Mutating a minibinder against HypA

The target is the hydrogenase maturation factor HypA from Planctomycetaceae.

Target sequence: MHEYSVVRSLLRQVQEIARSNGGGAIEMIRLAVGEFSGVECTLVELAFRDLAPEKIGRQAKLEIQKIPLEAKCENCQQKIIITNYQFCCPRCNSQQVRITAGDELTIIDIELREVGVNA

Starting binder sequence: GEEELFGITPETLDALLNALPPPPVTVRRSPGRRTLEVEYPMPGALRALVDDPEASPEMKEKYAKQRAYIRSPAGADLRRRLLRRLRRAQ

In silico complex, binder last:
């Protein structure tokens, strides 16, 4: 399943970002999931539940923001929301609609708890 | 060219995801906590171009609609963006 592969990569990237920026316990990952990102939010949550405890710890939580699929009509310049993958401008019926948002999977931010121990 | 997009294997997608460059990071600090603001896009739409034999019938239909858009004239901007992502990772 795409979602398990995606979440394995997500966890690896998050660990690398945290390590490169001073380390600490990962408490929260905020993720934007586009409608056209090729993954399903419920399956991403399932894969995170299964994979995260071993990789980054049981304390880590995932927060998903769903991003609608947005486009701009090249014929009439109308900003539109694509629903049900119907790539058509509702104003002028053109199919020349350029996707402007909702096509990516984005790590928004990572919250770390400081590990305040003297070694 | 663009034929490279339509021959992507699961292995190529995995390699691309694992080769993503480290993002620039803005650090916000508070007592006992740091927030790393990254806004790091991972290549999402490329996933629809890779066969997923475990996908449900509903998901396979969704992927087919996504692929149809990506192949269409209207998808030209998206194809260019996806190609840049693919080539940057190689």

Every structure and binding effect described here comes from computed models of the complex and an assessment of their interfaces, not from measurement.

What happens when the starting binder receives G32A and L36E? The pair is predicted to be very damaging. Leu36, on the binder's second strand, packs against the target's Ile17, Asn21 and Leu112 and shares a backbone hydrogen bond with its Ile110, while the binder's Gly32 bonds to the backbone of the target's Glu114. Neither replacement keeps a stable contact, and the binder shifts. A charge on this largely hydrophobic patch is a likely cause, though the alanine may contribute.

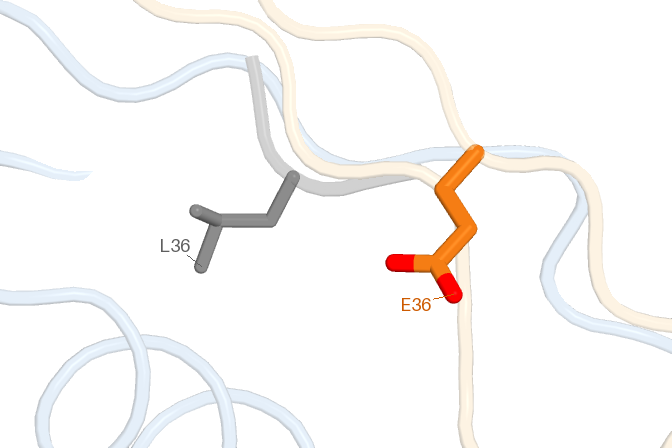
L36E, with the old binder laid onto the new pose and no target residue near enough to draw; close-ups show old side chains in gray, new ones in orange and target residues in blue. Dashes in these pictures mark polar contacts in a single prediction; the text follows the consensus of the predictions, so the two can differ.

How do M59L and I70N fare in the binder's fourth helix? This candidate is predicted to bind far worse. In the running best, still the starting design, Met59 rests on the target's Glu40 and Ile70 on its Phe36. The candidate has no reliable pose, so its contacts cannot be read. Polar asparagine may be a poor partner for the phenylalanine ring, but that remains a guess.

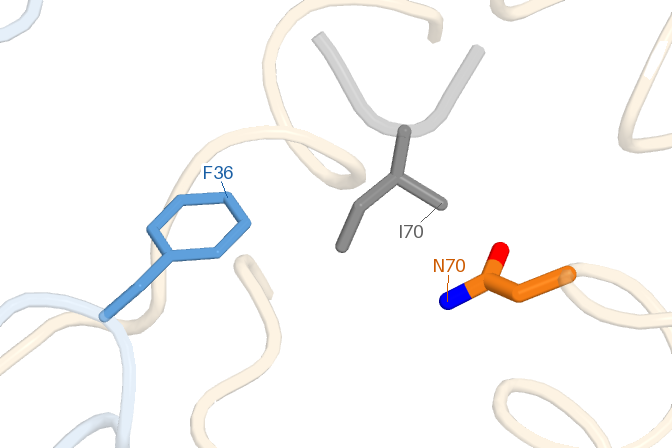
I70N beside the target's Phe36, with the variant laid onto the earlier design's pose.

What about V25E and V50T, both in binder loops? They are predicted to be tolerated, with no real gain, and are not kept. Val25 lies against the target's Asn21, and Val50 packs on its His2 and hydrogen-bonds to it through the backbone. The more polar replacements lose these contacts, which suggests that neither is essential.

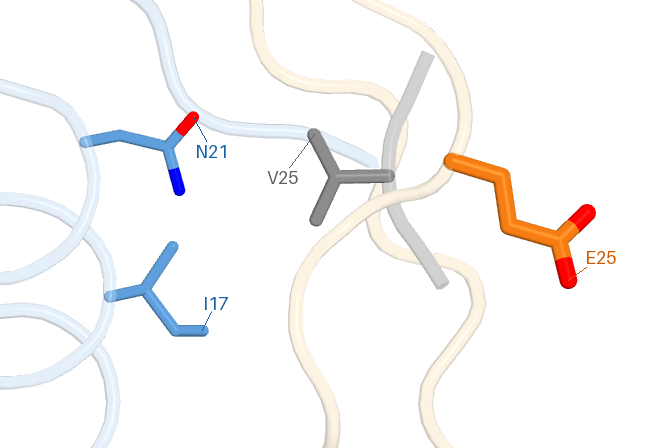
V25E near the target's Ile17 and Asn21.

What do K65V and Q66V do in the fourth helix? Predicted binding is worse. The binder's Lys65 packs on the target's Tyr85, which Val65 hardly reaches. Gln66 packs on the target's Phe36 and Tyr85 and hydrogen-bonds to the tyrosine; Val66 retains only the packing. Valine is short and favors helices less, so reach or helix stability could be the trouble at either position.

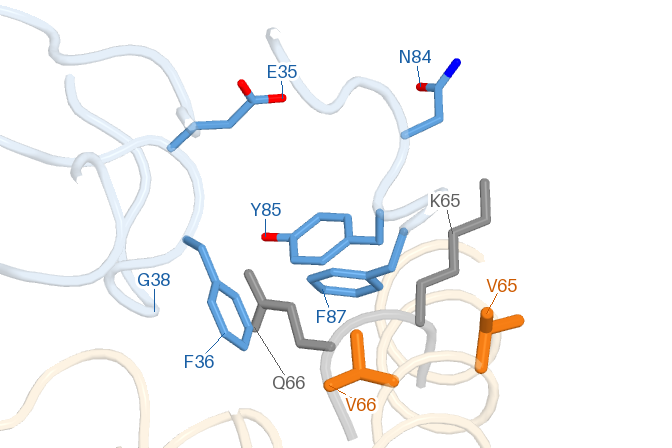
Q66V and K65V among target residues including Phe36, Gly38, Tyr85 and Phe87.

Does A74G alter the picture? It is predicted to be neutral, and alanine stays. This position in the binder's fifth helix only grazes the target around Gln95, Gln96 and Val97 with either residue, so the lost methyl group probably does little at the interface.

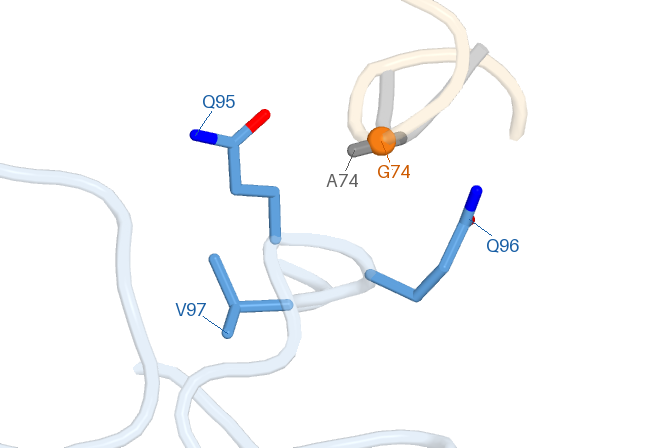
A74G near the target's Gln95, Gln96 and Val97.

What comes of E54D in a binder loop? Predicted binding is about the same, and the running best stands. Glu54 hydrogen-bonds to the backbone of the target's Met1. Aspartate keeps the charge but is one carbon shorter and makes no lasting contact, so that bond seems dispensable.

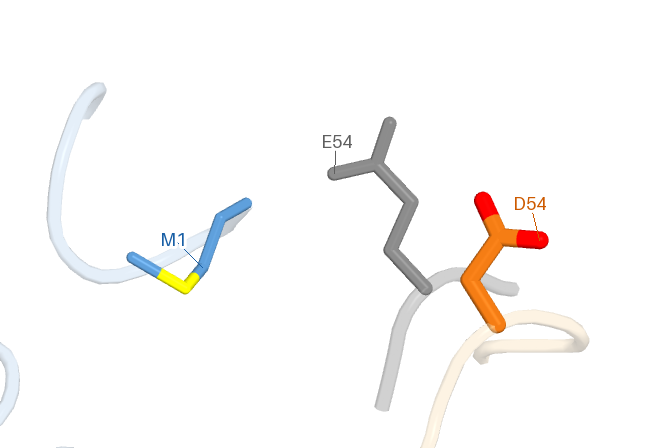
E54D beside the target's Met1.

How does the fourth helix take K62Y and Y69R? The prediction is for much worse binding. The binder's Lys62 forms a salt bridge with the target's Glu40 and packs on its Tyr85, whereas Tyr62 sits against the target's Phe36 and Asp103. The binder's Tyr69 packs on the target's Phe36, Phe87 and Ile99 and hydrogen-bonds to the backbone of Val97 and Ile99; Arg69 holds none of this. Losing a ring suited to that hydrophobic cluster could explain the drop, as could losing the salt bridge.

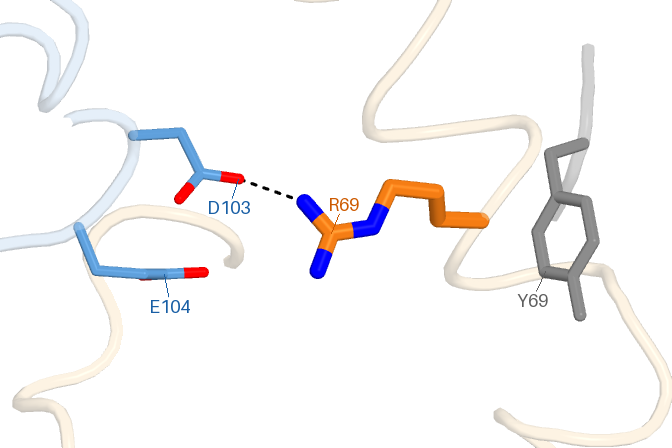
Y69R near the target's Asp103 and Glu104, with the old binder laid onto the new pose.

What is the effect of P23E with L36F? The pair is predicted to be tolerated, without an advantage that would carry it forward. Glu23 gives up the contact that the binder's loop proline makes with the target's Ile17. On the binder's strand, Phe36 reproduces leucine's packing on the target's Ile17, Asn21 and Leu112 and its backbone bond to Ile110. The patch apparently has room for a larger hydrophobic group.

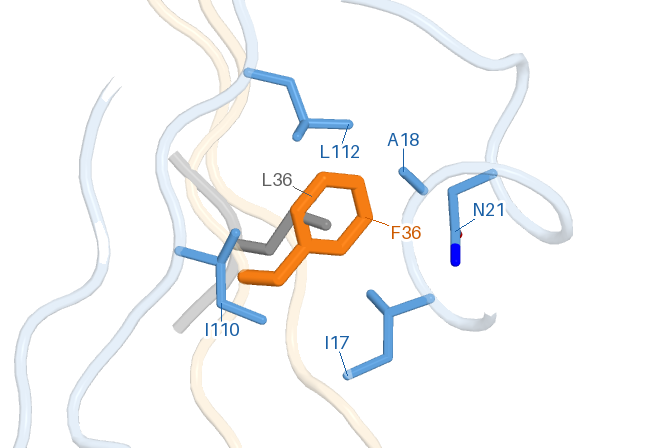
L36F among the target's Ile17, Ala18, Asn21, Ile110 and Leu112.

And L78D, in the binder's fifth helix? On its own it is predicted to be severely damaging. Leu78 packs on the target's Phe36; aspartate loses that contact, and the binder moves to a different pose. A short, charged side chain presumably cannot cover the aromatic ring and is costly to shield from water.

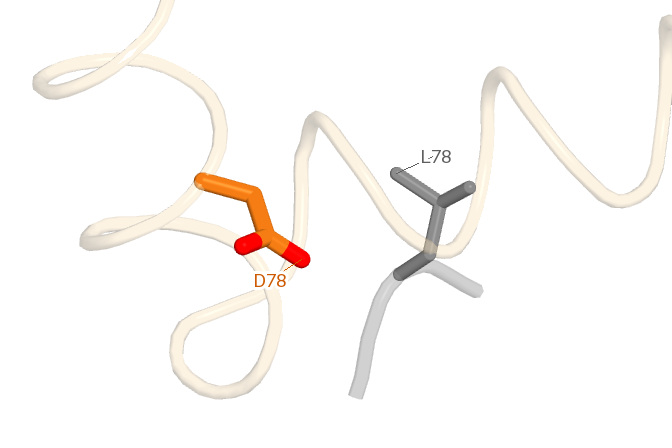
L78D, with the old binder laid onto the new pose and no target residue within drawing range.

Where do Q66M and R67K in the fourth helix lead? This candidate is predicted to bind better and becomes the running best. Met66 gives up glutamine's hydrogen bond to the target's Tyr85, but still packs on the target's Phe36 and Tyr85 and now reaches Gly38. Binder position 67 has no regular target contact with either residue. A long, flexible, nonpolar chain may fill this aromatic site better than glutamine or valine, although its effect is not separated from that of R67K.

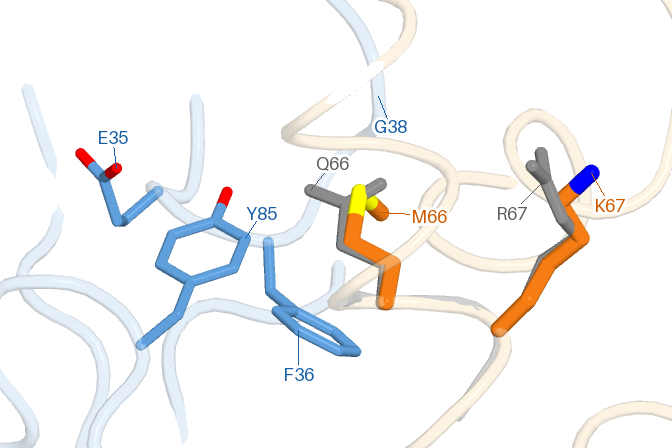
Q66M and R67K with the target's Glu35, Phe36, Gly38 and Tyr85.

What does R47I do in the binder's third helix? It is predicted to be advantageous and joins the running best. Arg47 packs on the target's His2, Val6 and Gly38 and hydrogen-bonds to the backbone of Ser37. Ile47 loses the Val6 and Ser37 contacts, keeps the others, including a bond from its own backbone to His2, and adds packing on the target's Val39. This single mutation suggests that the site prefers compact hydrophobic bulk to a long, charged chain.

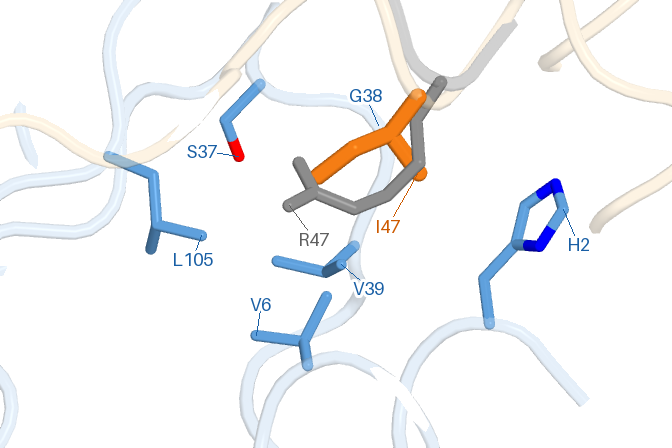
R47I among the target's His2, Val6, Ser37, Gly38, Val39 and Leu105.

How do V38L and Y63K compare with the running best? They are predicted to be damaging and are dropped. In the loop between the binder's second and third strands, Leu38 trades valine's packing on the target's Ile17 for Ile110, while keeping its contacts with Ile107 and Ile108. In the fourth helix, Lys63 hydrogen-bonds to the target's His2 but loses tyrosine's packing there and its bond to the backbone of Gly38. The binder's Ile47 also loses contacts with the target's His2 and Gly38, so the ring may help organize this region, though either mutation could be responsible.

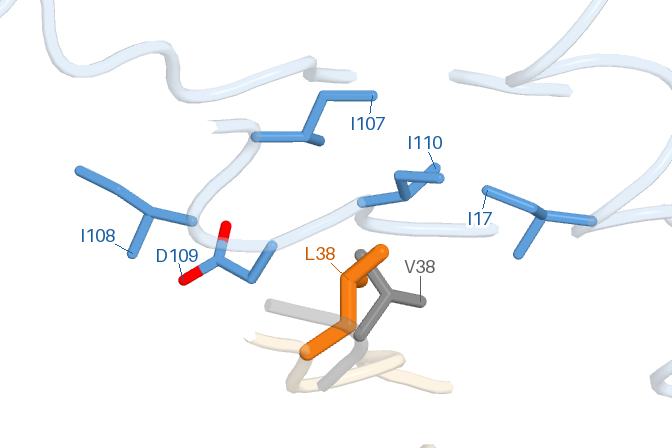
V38L near the target's Ile17, Ile107, Ile108, Asp109 and Ile110.

What follows from N18Q and Y40M? Predicted binding hardly changes, and neither is adopted. In the binder's second helix, Asn18 packs on and hydrogen-bonds to the target's Arg12; the longer Gln18 keeps a backbone bond to it, packs on the target's Arg8 and Ser9, and bonds to the backbone of Ser5. On the binder's third strand, Met40 only brushes the target's Thr106, losing tyrosine's contacts with Gln13 and Ile107. Gains along the helix may offset losses along the strand.

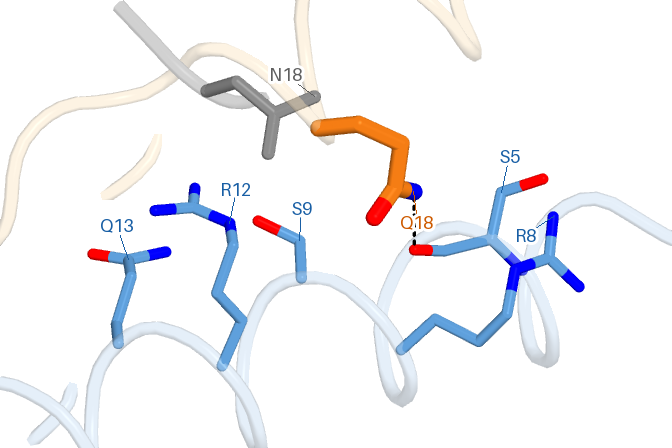
N18Q with the target's Ser5, Arg8, Ser9, Arg12 and Gln13.

What if the binder takes L20M and R33M? Both together are predicted to be tolerated, leaving the running best in place. Loop position 20 makes only glancing contact with the target's Gln13, before and after. On the second strand, Met33 preserves arginine's packing on the target's Glu111 but cannot form its salt bridge, which therefore appears to add little.

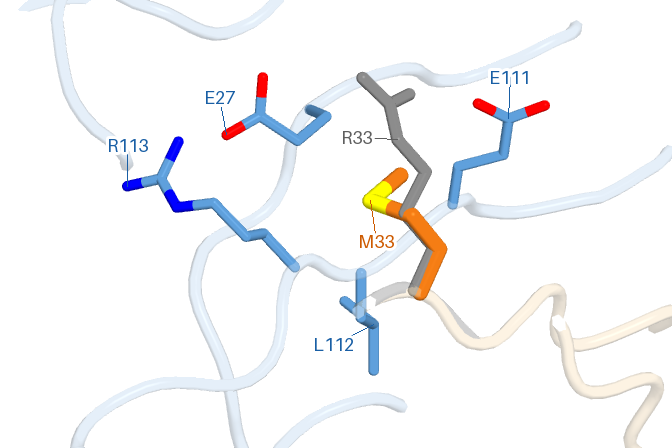
R33M near the target's Glu27, Glu111, Leu112 and Arg113.

How does L36I fare alongside A45D? The candidate is predicted to bind much worse. The binder's Ile36 keeps all of leucine's contacts. In the third helix, Ala45 shares a backbone hydrogen bond with the target's Asp103, whereas Asp45 loses it and places one negative charge near another. The binder's Leu78 also loses its packing on that aspartate. Repulsion is the likelier explanation, though neither mutation is tested alone.

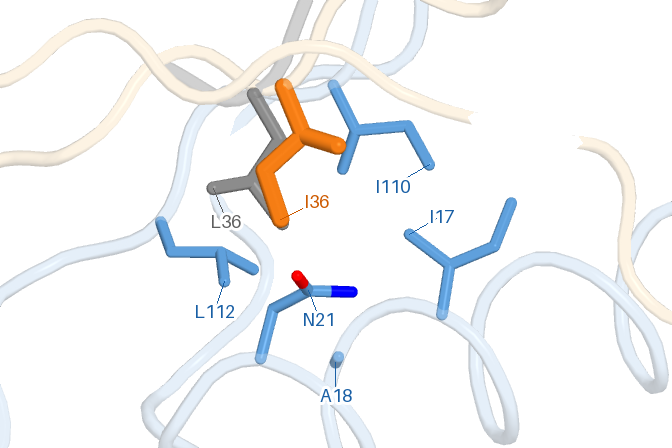
L36I among the target's Ile17, Ala18, Asn21, Ile110 and Leu112.

How does A74G behave in the current running best? Again the prediction is essentially unchanged, and alanine remains. Both residues merely skim the target from Gln95 to Arg98, consistent with a binder position at the rim of the interface.

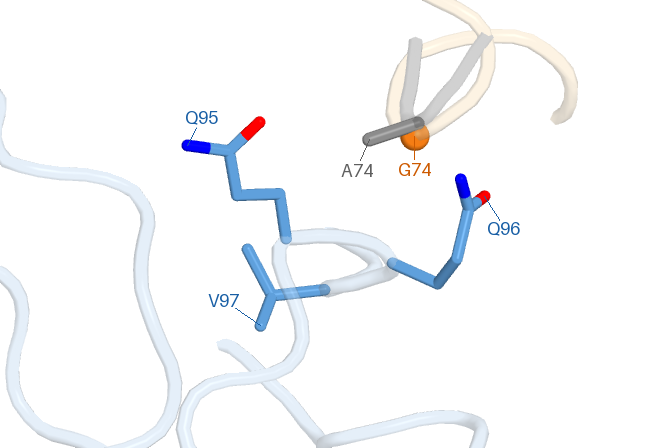
A74G next to the target's Gln95, Gln96 and Val97.

And E54D in this background? It too is predicted to be neutral and is not retained. The binder's Glu54 now both packs on the target's Met1 and bonds to its backbone. Asp54 keeps just the packing, another sign that the hydrogen bond matters little.

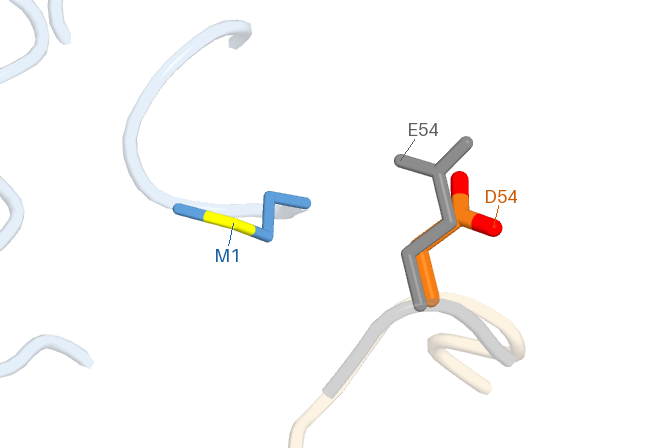
E54D alongside the target's Met1.

What do D51P and K60R bring? They are predicted to be advantageous, and the candidate becomes the running best. Binder loop position 51 barely meets the target's His2 with either residue, and position 60 in the fourth helix has no consistent target contact. Elsewhere, the binder's Leu13 gains packing on His2. Proline might stiffen the loop, but the contacts at the mutated positions do not explain the gain.

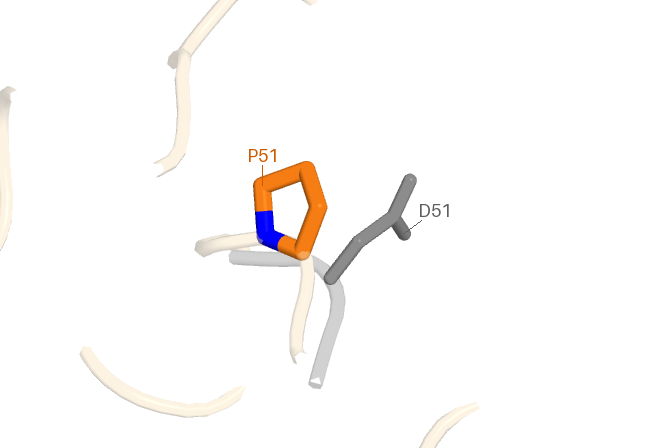
D51P, with no target residue close enough to appear.

Which design comes out best overall? The one carrying R47I, D51P, K60R, Q66M and R67K, which has a confidently modelled interface and is predicted to bind far better than the starting design.

Final binder sequence: GEEELFGITPETLDALLNALPPPPVTVRRSPGRRTLEVEYPMPGALIALVPDPEASPEMREKYAKMKAYIRSPAGADLRRRLLRRLRRAQ

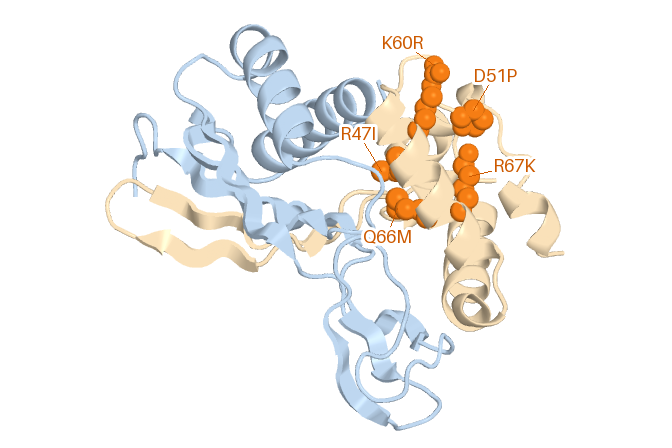
The whole final complex, with the target in pale blue, the binder in pale orange and side chains that differ from the start as orange spheres.

What does this target want from a binder? The predictions favor hydrophobic cover for the target's Phe36 and its neighbors, supplied by the binder's Met66, Tyr69, Ile70 and Leu78, and a compact nonpolar Ile47 against the target's His2, Gly38 and Val39. The evidence is most direct at positions 47 and 78, each mutated alone. Paired mutations support keeping the binder's Tyr63 near the target's Gly38, Lys62 opposite Glu40 and Lys65 against Tyr85.

The models also keep backbone pairing between the binder's strands and the target from Asp103 to Glu114. Here they favor leucine or phenylalanine at binder position 36, valine at 38 and a small, uncharged residue at 45. The binder's Ala74, the side-chain hydrogen bond of its Glu54 and the salt bridge of its Arg33 look negotiable. The predictions argue against charged or polar replacements at binder positions 36, 69, 70 and 78, valines at 65 and 66 together, and an acidic side chain facing the target's Asp103.